# Fitting a minibinder to a fungal glutathione peroxidase

A tyrosine on a loop, just ahead of a cysteine and a proline, marks the binding site on this fungal glutathione peroxidase. Its partner here is a helical minibinder of 86 residues. The structures and outcomes below are computational predictions, and none comes from an assay.

Target sequence: MAAKQAAEKLISSHKVAVFSKTYCPYCHKTKSTLQGLNVPNVGILELDTESNGSDIQAYLKDKTGQNSVPNVFINGKHIGGNSDLQDLHSKGELQKLIAA

Starting binder: SEEEEEERAVKALEEMIEDLEEWEKDEDGLKDLKKEFLRRWYRFMIRHLRYHVRKANGKLSEEQRKRVESVKEKMGEAYERVLASQ

Folding the sequences together gives this model.
Amino acid sequence: MAAKQAAEKLISSHKVAVFSKTYCPYCHKTKSTLQGLNVPNVGILELDTESNGSDIQAYLKDKTGQNSVPNVFINGKHIGGNSDLQDLHSKGELQKLIAA
Amino acid sequence: SEEEEEERAVKALEEMIEDLEEWEKDEDGLKDLKKEFLRRWYRFMIRHLRYHVRKANGKLSEEQRKRVESVKEKMGEAYERVLASQ
């Protein structure tokens, strides 16, 4: 219950929500890409610093099928990981999602 | 308490090892990172590992210690190969 509430609040409260770990190299890349696009409303939750981070990660796996970080949502919709984000960026589609 | 902090450190370390064991096998993904990001990340990762080992305060099993050393070696090799490819 607490894990679901924390995850859904981040997802619903931000243009882009990123579930991350501080030591994750792909998470660093995702954050850098979003910063470069000046996304106005990015929510980031570092699962490795949250006492219930493992529960949140498990909830996200149940919700999306993805256990890995970064786990990215845009406009409340699951995008995937860093490779998915970079694919959208290279096609110009990420910029459109952020502008919508 | 100190004991609770040590247990959290052991758990955090186990999760980090599992993640690093997965990531050291993904050199293509690492190649997509800019060289300067990769260097800063590698230094941070090593310090972060050492921090959690120290906070565990000797409560790591021999198996966990072996896994820490193994993942450090394998990630270091992957890191060097990726840097050399750039």
């Amino acid at each position: 219950m607490a894990a679901k509430q924390a995850a859904e609040k981040l997802i619903s409260s931000h243009k882009v929500a990123v579930f991350s770990k501080t030591y994750c190299p792909y998470c660093h890349k995702t954050k850098s890409t979003l910063q470069g696009l000046n996304v106005p409303n990015v929510g980031i939750l570092e699962l490795d610093t949250e006492s219930n981070g493992s529960d949140i990660q498990a909830y996200l796996k149940d919700k999306t099928g993805q256990n890995s970080v970064p786990n990215v949502f845009i406009n409340g919709k699951h995008i995937g990981g860093n490779s998915d984000l970079q694919d959208l960026h290279s096609k110009g589609e990420l910029q459109k999602l952020i502008a919508a | 308490s100190e004991e609770e902090e040590e247990e959290r450190a052991v758990k955090a370390l186990e999760e980090m090892i599992e993640d690093l064991e997965e990531w050291e096998k993904d050199e293509d993904g690492l190649k997509d990172l800019k060289k300067e990001f990769l260097r800063r990340w590698y230094r941070f990762m090593i310090r972060h590992l050492r921090y959690h080992v120290r906070k565990a305060n000797g409560k790591l099993s021999e198996e966990q210690r072996k896994r820490v050393e193994s993942v450090k070696e394998k990630m270091g090799e992957a890191y060097e190969r990726v840097l050399a490819s750039q």

That tyrosine is the target's Tyr23. Lys21, Thr22 and Cys24 share its loop, and the following helix carries Pro25, Tyr26, His28, Lys29 and Ser32. Each trial makes several substitutions in the parent sequence, the best binder so far, and is compared with it.

## Trial 1

The complex between the target and the Trp23Tyr/Phe37Glu/Ser85Ala variant is predicted to be tighter than the starting one. The binder's new Tyr23, in helix 1, covers the same stretch as the tryptophan, from the target's Tyr23 to Tyr26. In helix 3, phenylalanine only rests against the target's Ser32, whereas Glu37 also hydrogen-bonds to it and forms a salt bridge with Lys29. An acid plausibly suits this polar patch, though the combination cannot prove it. Position 85 makes no lasting contact. This variant becomes the parent sequence.

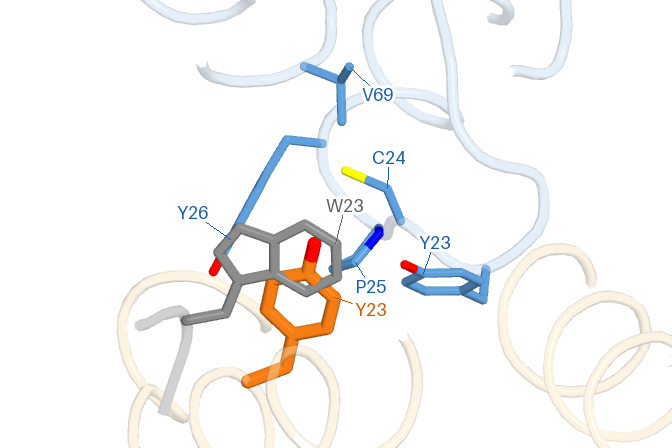
Trp23Tyr beside the target's Tyr23, Cys24, Pro25 and Tyr26, with the old side chain gray, the new one orange and target residues blue. The close-ups each come from a single predicted structure, whose polar contacts are dashed; the text follows the consensus of the predictions, so the two can differ.

## Trial 2

As far as binding the target goes, Gly29Gln/Leu30Lys/Arg40Leu is predicted to be highly detrimental. In helix 2, Gln29 and Lys30 both settle against the target's Tyr26, but position 30 leaves Pro25, a nonpolar ring that probably suits leucine better. Leu40 gives up arginine's faint touch on the target's His28. The binder's Asp26 and Glu37 also lose their hydrogen bonds to the target's Tyr26 and Ser32. The parent sequence stays.

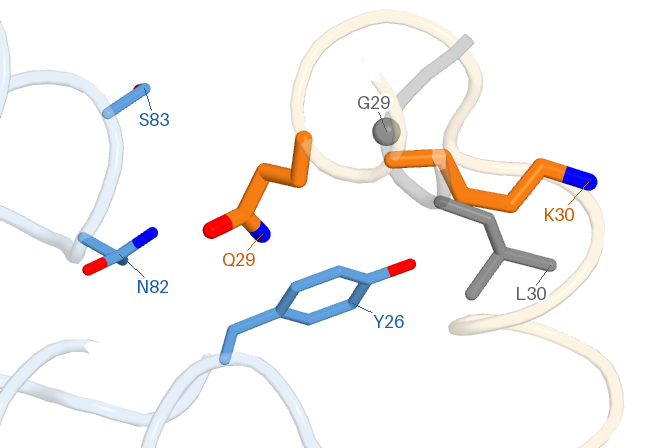
Gly29Gln/Leu30Lys near the target's Tyr26, Asn82 and Ser83, with the old binder laid onto the new pose.

## Trial 3

Modelled engagement of the target by the Met16His/Asp19Glu/Phe44Asp/Tyr51Ile variant wanes sharply. In helix 1, Glu19 keeps aspartate's contacts and His16 adds one with the target's Asp48. Asp44 even gains a hydrogen bond to the target's His28. Farther along helix 3, however, Ile51 loses tyrosine's contact with the target's Thr49, and the binder's His52 releases Asp48. Those losses, or the cost of shielding a new charge from water, may outweigh the gains. The variant is dropped.

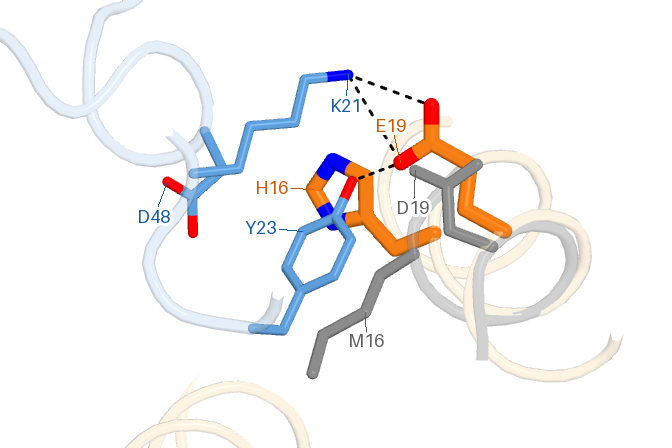
Asp19Glu/Met16His with the target's Lys21, Tyr23 and Asp48.

## Trial 4

Tyr23Leu/Leu30Phe/Phe44Leu/Met45Val makes predicted binding much weaker. Where the binder's tyrosine spans the target's Tyr23 through Tyr26, leucine reaches only Pro25, suggesting that a broad ring fits this surface better. Leu44 leaves the target's His28 and merely grazes Thr22, while Phe30 and Val45 keep their predecessors' partners. The binder's Glu37 also loses its salt bridge. Nothing is carried forward.

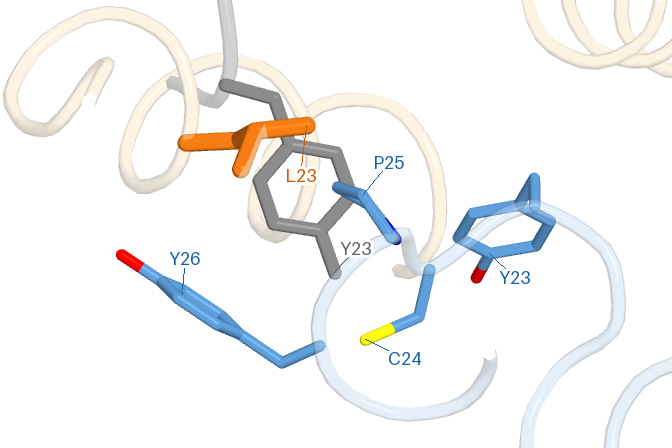
Tyr23Leu facing the target's Tyr23, Cys24, Pro25 and Tyr26.

## Trial 5

The target is expected to bind the Ala12Val/Leu33Phe/Arg40Lys/Trp41Phe variant far less tightly than the parent sequence. Phe41, in helix 3, still lies against the target's Pro25 and His28, but it lacks the ring NH that lets tryptophan hydrogen-bond to the backbone of the target's Tyr23. That is one likely cost. Phe33, in a binder loop, extends leucine's contact with the target's Pro25 to Tyr26 and Lys29, while positions 12 and 40 remain marginal. The variant is set aside.

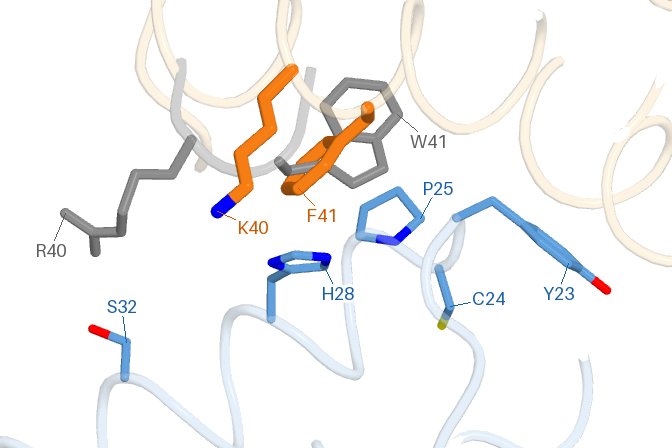
Trp41Phe/Arg40Lys with the target's Tyr23, Pro25, His28 and Ser32.

## Trial 6

For predicted binding, Glu15Arg/Leu20Asn/Gly29Thr/Arg40Met is severely detrimental. The variant finds no reliable position on the target, so its contacts cannot be read. Of the replaced residues, only Leu20 sits firmly against the target, at Tyr23. Making that helix 1 position polar could hurt, as could placing arginine near the target's positive Lys21. The parent sequence is retained.

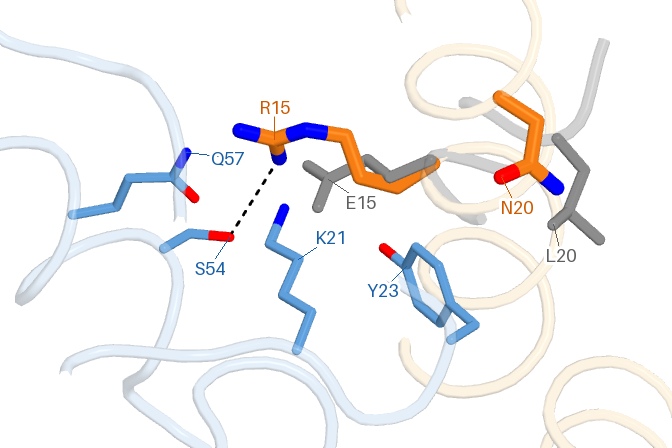
Glu15Arg/Leu20Asn near the target's Lys21, Tyr23 and Ser54.

## Trial 7

Engagement of the target by the Arg8His/Glu15Leu/Phe44Tyr variant declines in the prediction. With its added hydroxyl, the ring at position 44 trades the target's His28 for Thr22 and Tyr23. The binder's nearby Met45, His48 and Tyr51 each lose a contact, which hints at a disturbed fit along helix 3. Positions 8 and 15 contribute little before or after. The substitutions are discarded.

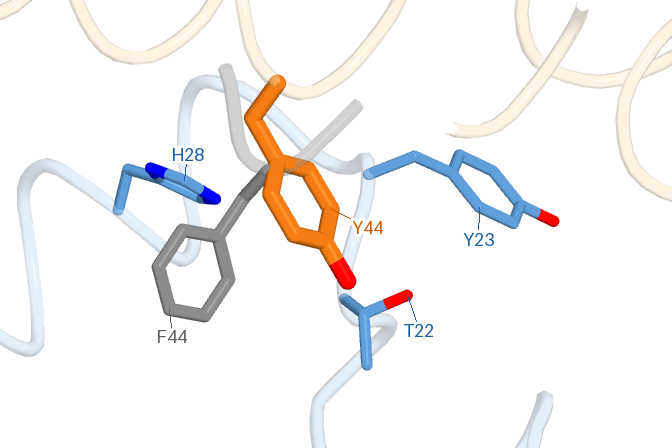
Phe44Tyr among the target's Thr22, Tyr23 and His28.

## Trial 8

Tyr23Arg/Trp41Ile/His52Asn makes computed binding far weaker. No trustworthy arrangement of the complex emerges. The variant removes both binder rings that lie against the target's Pro25, along with the histidine that hydrogen-bonds to Asp48. Flexible, charged arginine and compact isoleucine are probably poor replacements for those flat surfaces. The parent sequence stands.

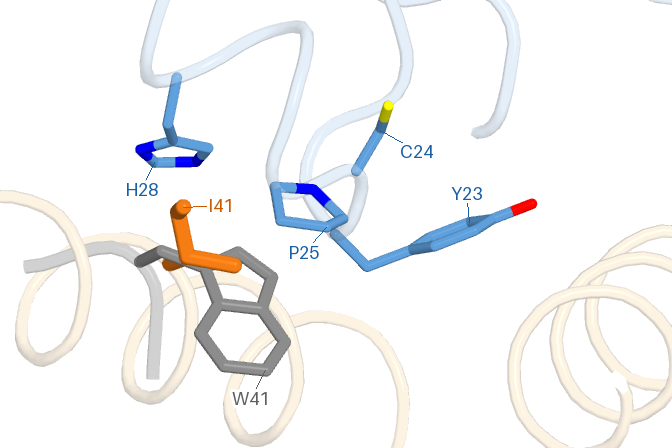
Trp41Ile beside the target's Tyr23, Pro25 and His28, with the variant laid onto the earlier design's pose.

## Trial 9

The Leu20Ile/Glu37Asp/Phe44Leu variant is predicted to form a much looser complex than the parent sequence. Asp37 keeps the negative charge but is one carbon shorter, apparently too short here: the salt bridge to the target's Lys29 and the hydrogen bond to Ser32 both disappear. Ile20 loses leucine's contact with the target's Tyr23, and Leu44 only brushes His28. Even conservative substitutions can change reach and shape enough to matter. None is kept.

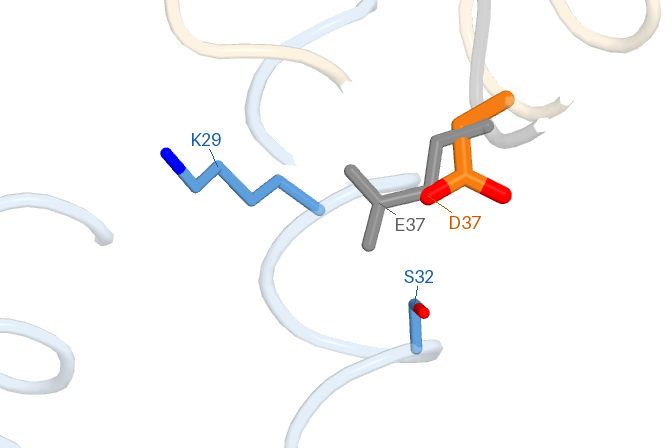
Glu37Asp opposite the target's Lys29 and Ser32.

## Trial 10

Where the target is concerned, Asp19Glu/Tyr23Trp/Asp26Tyr/Trp41Phe is expected to be very detrimental to binding. Glu19 still touches the target's Tyr23, but this time without the hydrogen bond to it or the salt bridge to Lys21. The binder's Trp23 makes no stable contact. Its new Tyr26 exchanges a hydrogen bond to the target's Tyr26 for packing on Pro25, and Phe41 packs broadly but cannot bond to the target's backbone. The extra rings do not seem to repay these losses, and the variant is dropped.

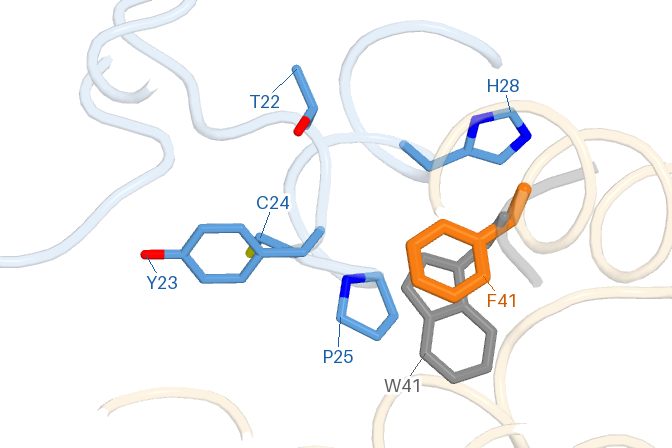
Trp41Phe with the target's Tyr23, Cys24, Pro25 and His28.

## Trial 11

Predicted engagement of the target by the Tyr23Trp/Trp41Tyr/His48Tyr/Tyr51Arg variant falls steeply. Here the binder's Trp23 keeps all of tyrosine's partners, and its Tyr48 moves from the target's Thr22 to Tyr23 and Asp48, hydrogen-bonding to the latter. Yet Tyr41 loses both the backbone hydrogen bond and the target's His28, so a hydroxyl does not appear to replace tryptophan's NH. Arg51 leaves the target's Thr49, and the binder's Glu37 leaves Ser32. The parent sequence is unchanged.

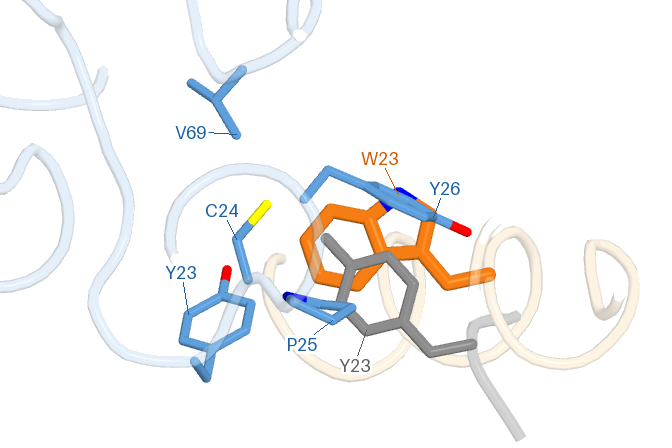
Tyr23Trp against the target's Tyr23, Cys24, Pro25 and Tyr26.

## Trial 12

Glu15Asp/Leu20Gln/Tyr23Phe makes modelled binding much weaker. Phe23 preserves tyrosine's packing and Asp15 stays peripheral, but polar Gln20 loses leucine's contact with the target's Tyr23. The binder's Trp41 and Glu37 also lose their hydrogen bonds. Either the leucine or the tyrosine hydroxyl may help seat the binder, and this trial cannot separate them. The variant is not kept.

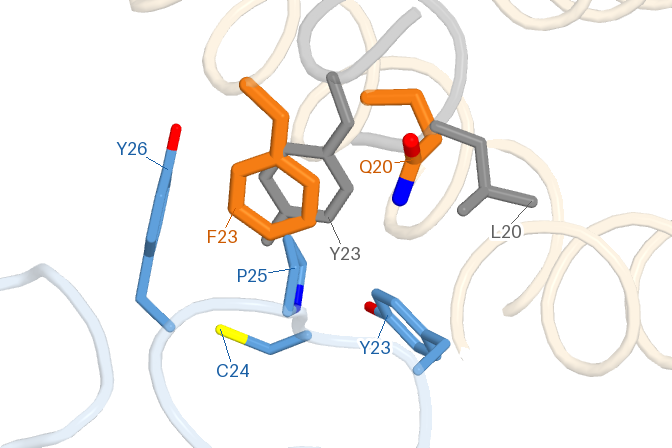
Tyr23Phe/Leu20Gln beside the target's Tyr23, Cys24, Pro25 and Tyr26.

## Trial 13

The Glu15Asp/Asp19Ser/Lys35Leu/Phe44Ile variant is predicted to bind the target more tightly than the parent sequence. The contacts do not explain why. Ser19 still touches the target's Tyr23 but gives up aspartate's hydrogen bond and its salt bridge to Lys21. Ile44 takes over phenylalanine's place against the target's His28, Asp15 barely reaches the target, and Leu35 has no lasting contact with it. This variant is the new parent sequence.

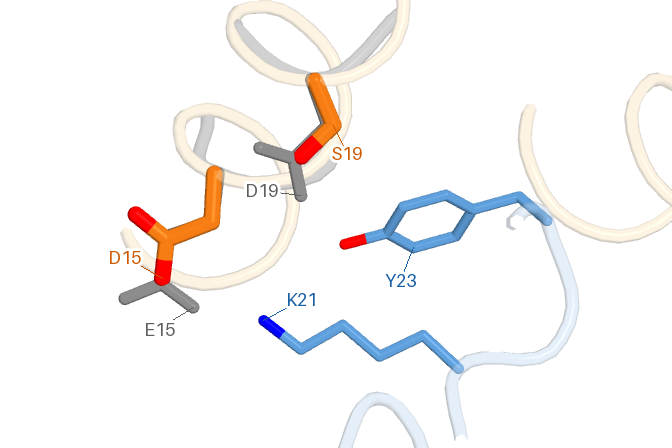
Asp19Ser/Glu15Asp near the target's Lys21 and Tyr23.

## Trial 14

In terms of computed binding, Leu20Gln/Leu33Val/Ile44Met is strongly detrimental. The variant has no dependable placement on the target. It alters the side chains that meet the target's Pro25 (Leu33) and His28 (Ile44), and again makes position 20 polar. Since Leu20 only skims the target's Tyr23 in this parent sequence, any role it has may lie partly in the binder's own packing. The substitutions are discarded.

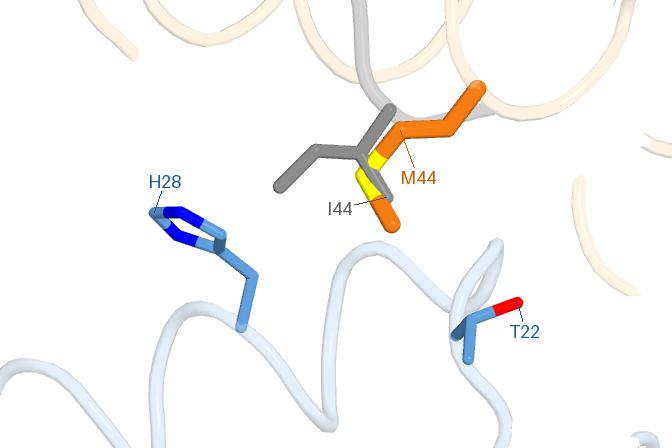
Ile44Met with the target's Thr22 and His28.

## Trial 15

Engagement of the target by the Met16Ala/Ser19Asp/Gly29Met variant is predicted to intensify. Asp19 restores the salt bridge to the target's Lys21 and the hydrogen bond to Tyr23, a ring that the smaller Ala16 still touches. Where glycine barely meets the target's Tyr26, Met29 lies across Pro25, Tyr26 and Lys29, a surface that plausibly suits a long nonpolar chain. The binder's Leu20, Trp41 and His48 also close onto the target's Tyr23, although Glu37 loses its salt bridge. The variant becomes the parent sequence.

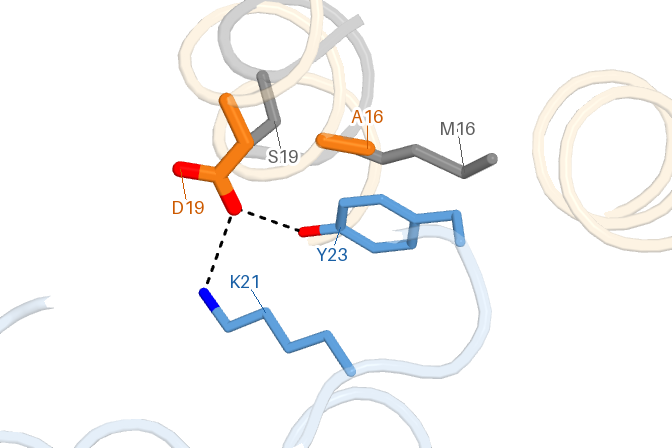
Ser19Asp/Met16Ala with the target's Lys21 and Tyr23.

## Trial 16

Asp19Ala/Asp32Tyr/Glu37Arg makes expected binding far weaker. No convincing complex is modelled. Alanine cannot make Asp19's polar bonds, and tyrosine replaces a helix 2 aspartate that shares a backbone hydrogen bond with the target's Lys29. Arg37 replaces the partner of the target's Ser32 and brings positive charge near that same lysine. Removing these acids together probably spoils the charge match. The parent sequence stays.

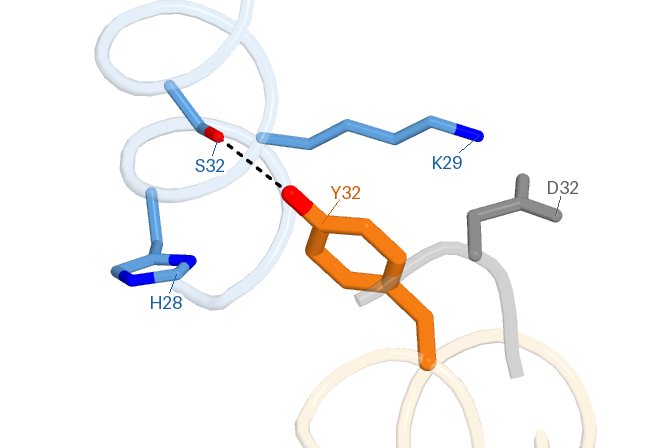
Asp32Tyr near the target's His28, Lys29 and Ser32.

## The resulting design

The best design is the variant from trial 15, which has a confidently modelled interface and is predicted to bind far better than the starting binder. It carries Glu15Asp/Met16Ala/Trp23Tyr/Gly29Met/Lys35Leu/Phe37Glu/Phe44Ile/Ser85Ala.

Final binder: SEEEEEERAVKALEDAIEDLEEYEKDEDMLKDLKLEELRRWYRIMIRHLRYHVRKANGKLSEEQRKRVESVKEKMGEAYERVLAAQ

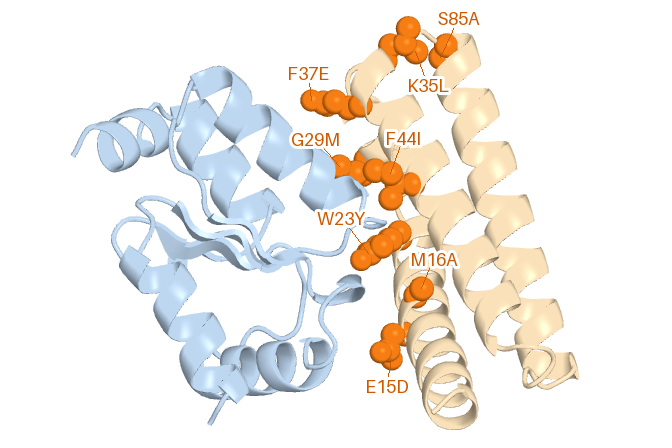
The whole final complex, with the target pale blue, the binder pale orange and side chains that differ from the start as orange spheres.

## What this target wants from a binder

No substitution is tested alone, so these preferences are inferences. The predictions favor surrounding the target's Tyr23 and Pro25 with well-fitted side chains. Binder position 23 does best with tyrosine, spanning the target's Tyr23 to Tyr26, and position 41 with tryptophan, which both packs and bonds to the target's backbone. Leucine at 20, methionine at 29 and isoleucine at 44 add nonpolar contact, and the binder's Ala16, Met45 and His48 complete the enclosure of the target's Tyr23.

Around this core, the predictions favor acids of the right length: glutamate at 37 for the target's Ser32 and nearby Lys29, aspartate at 26 for the target's Tyr26, and aspartate at 19 for Lys21 and Tyr23, although serine is tolerated there.

They disfavor replacing the binder's Trp41 or Leu20, removing the ring at position 23, and shortening Glu37 or reversing its charge. They also warn against judging by new contacts alone, since several variants gain some, lose established hydrogen bonds and are predicted to bind much less well.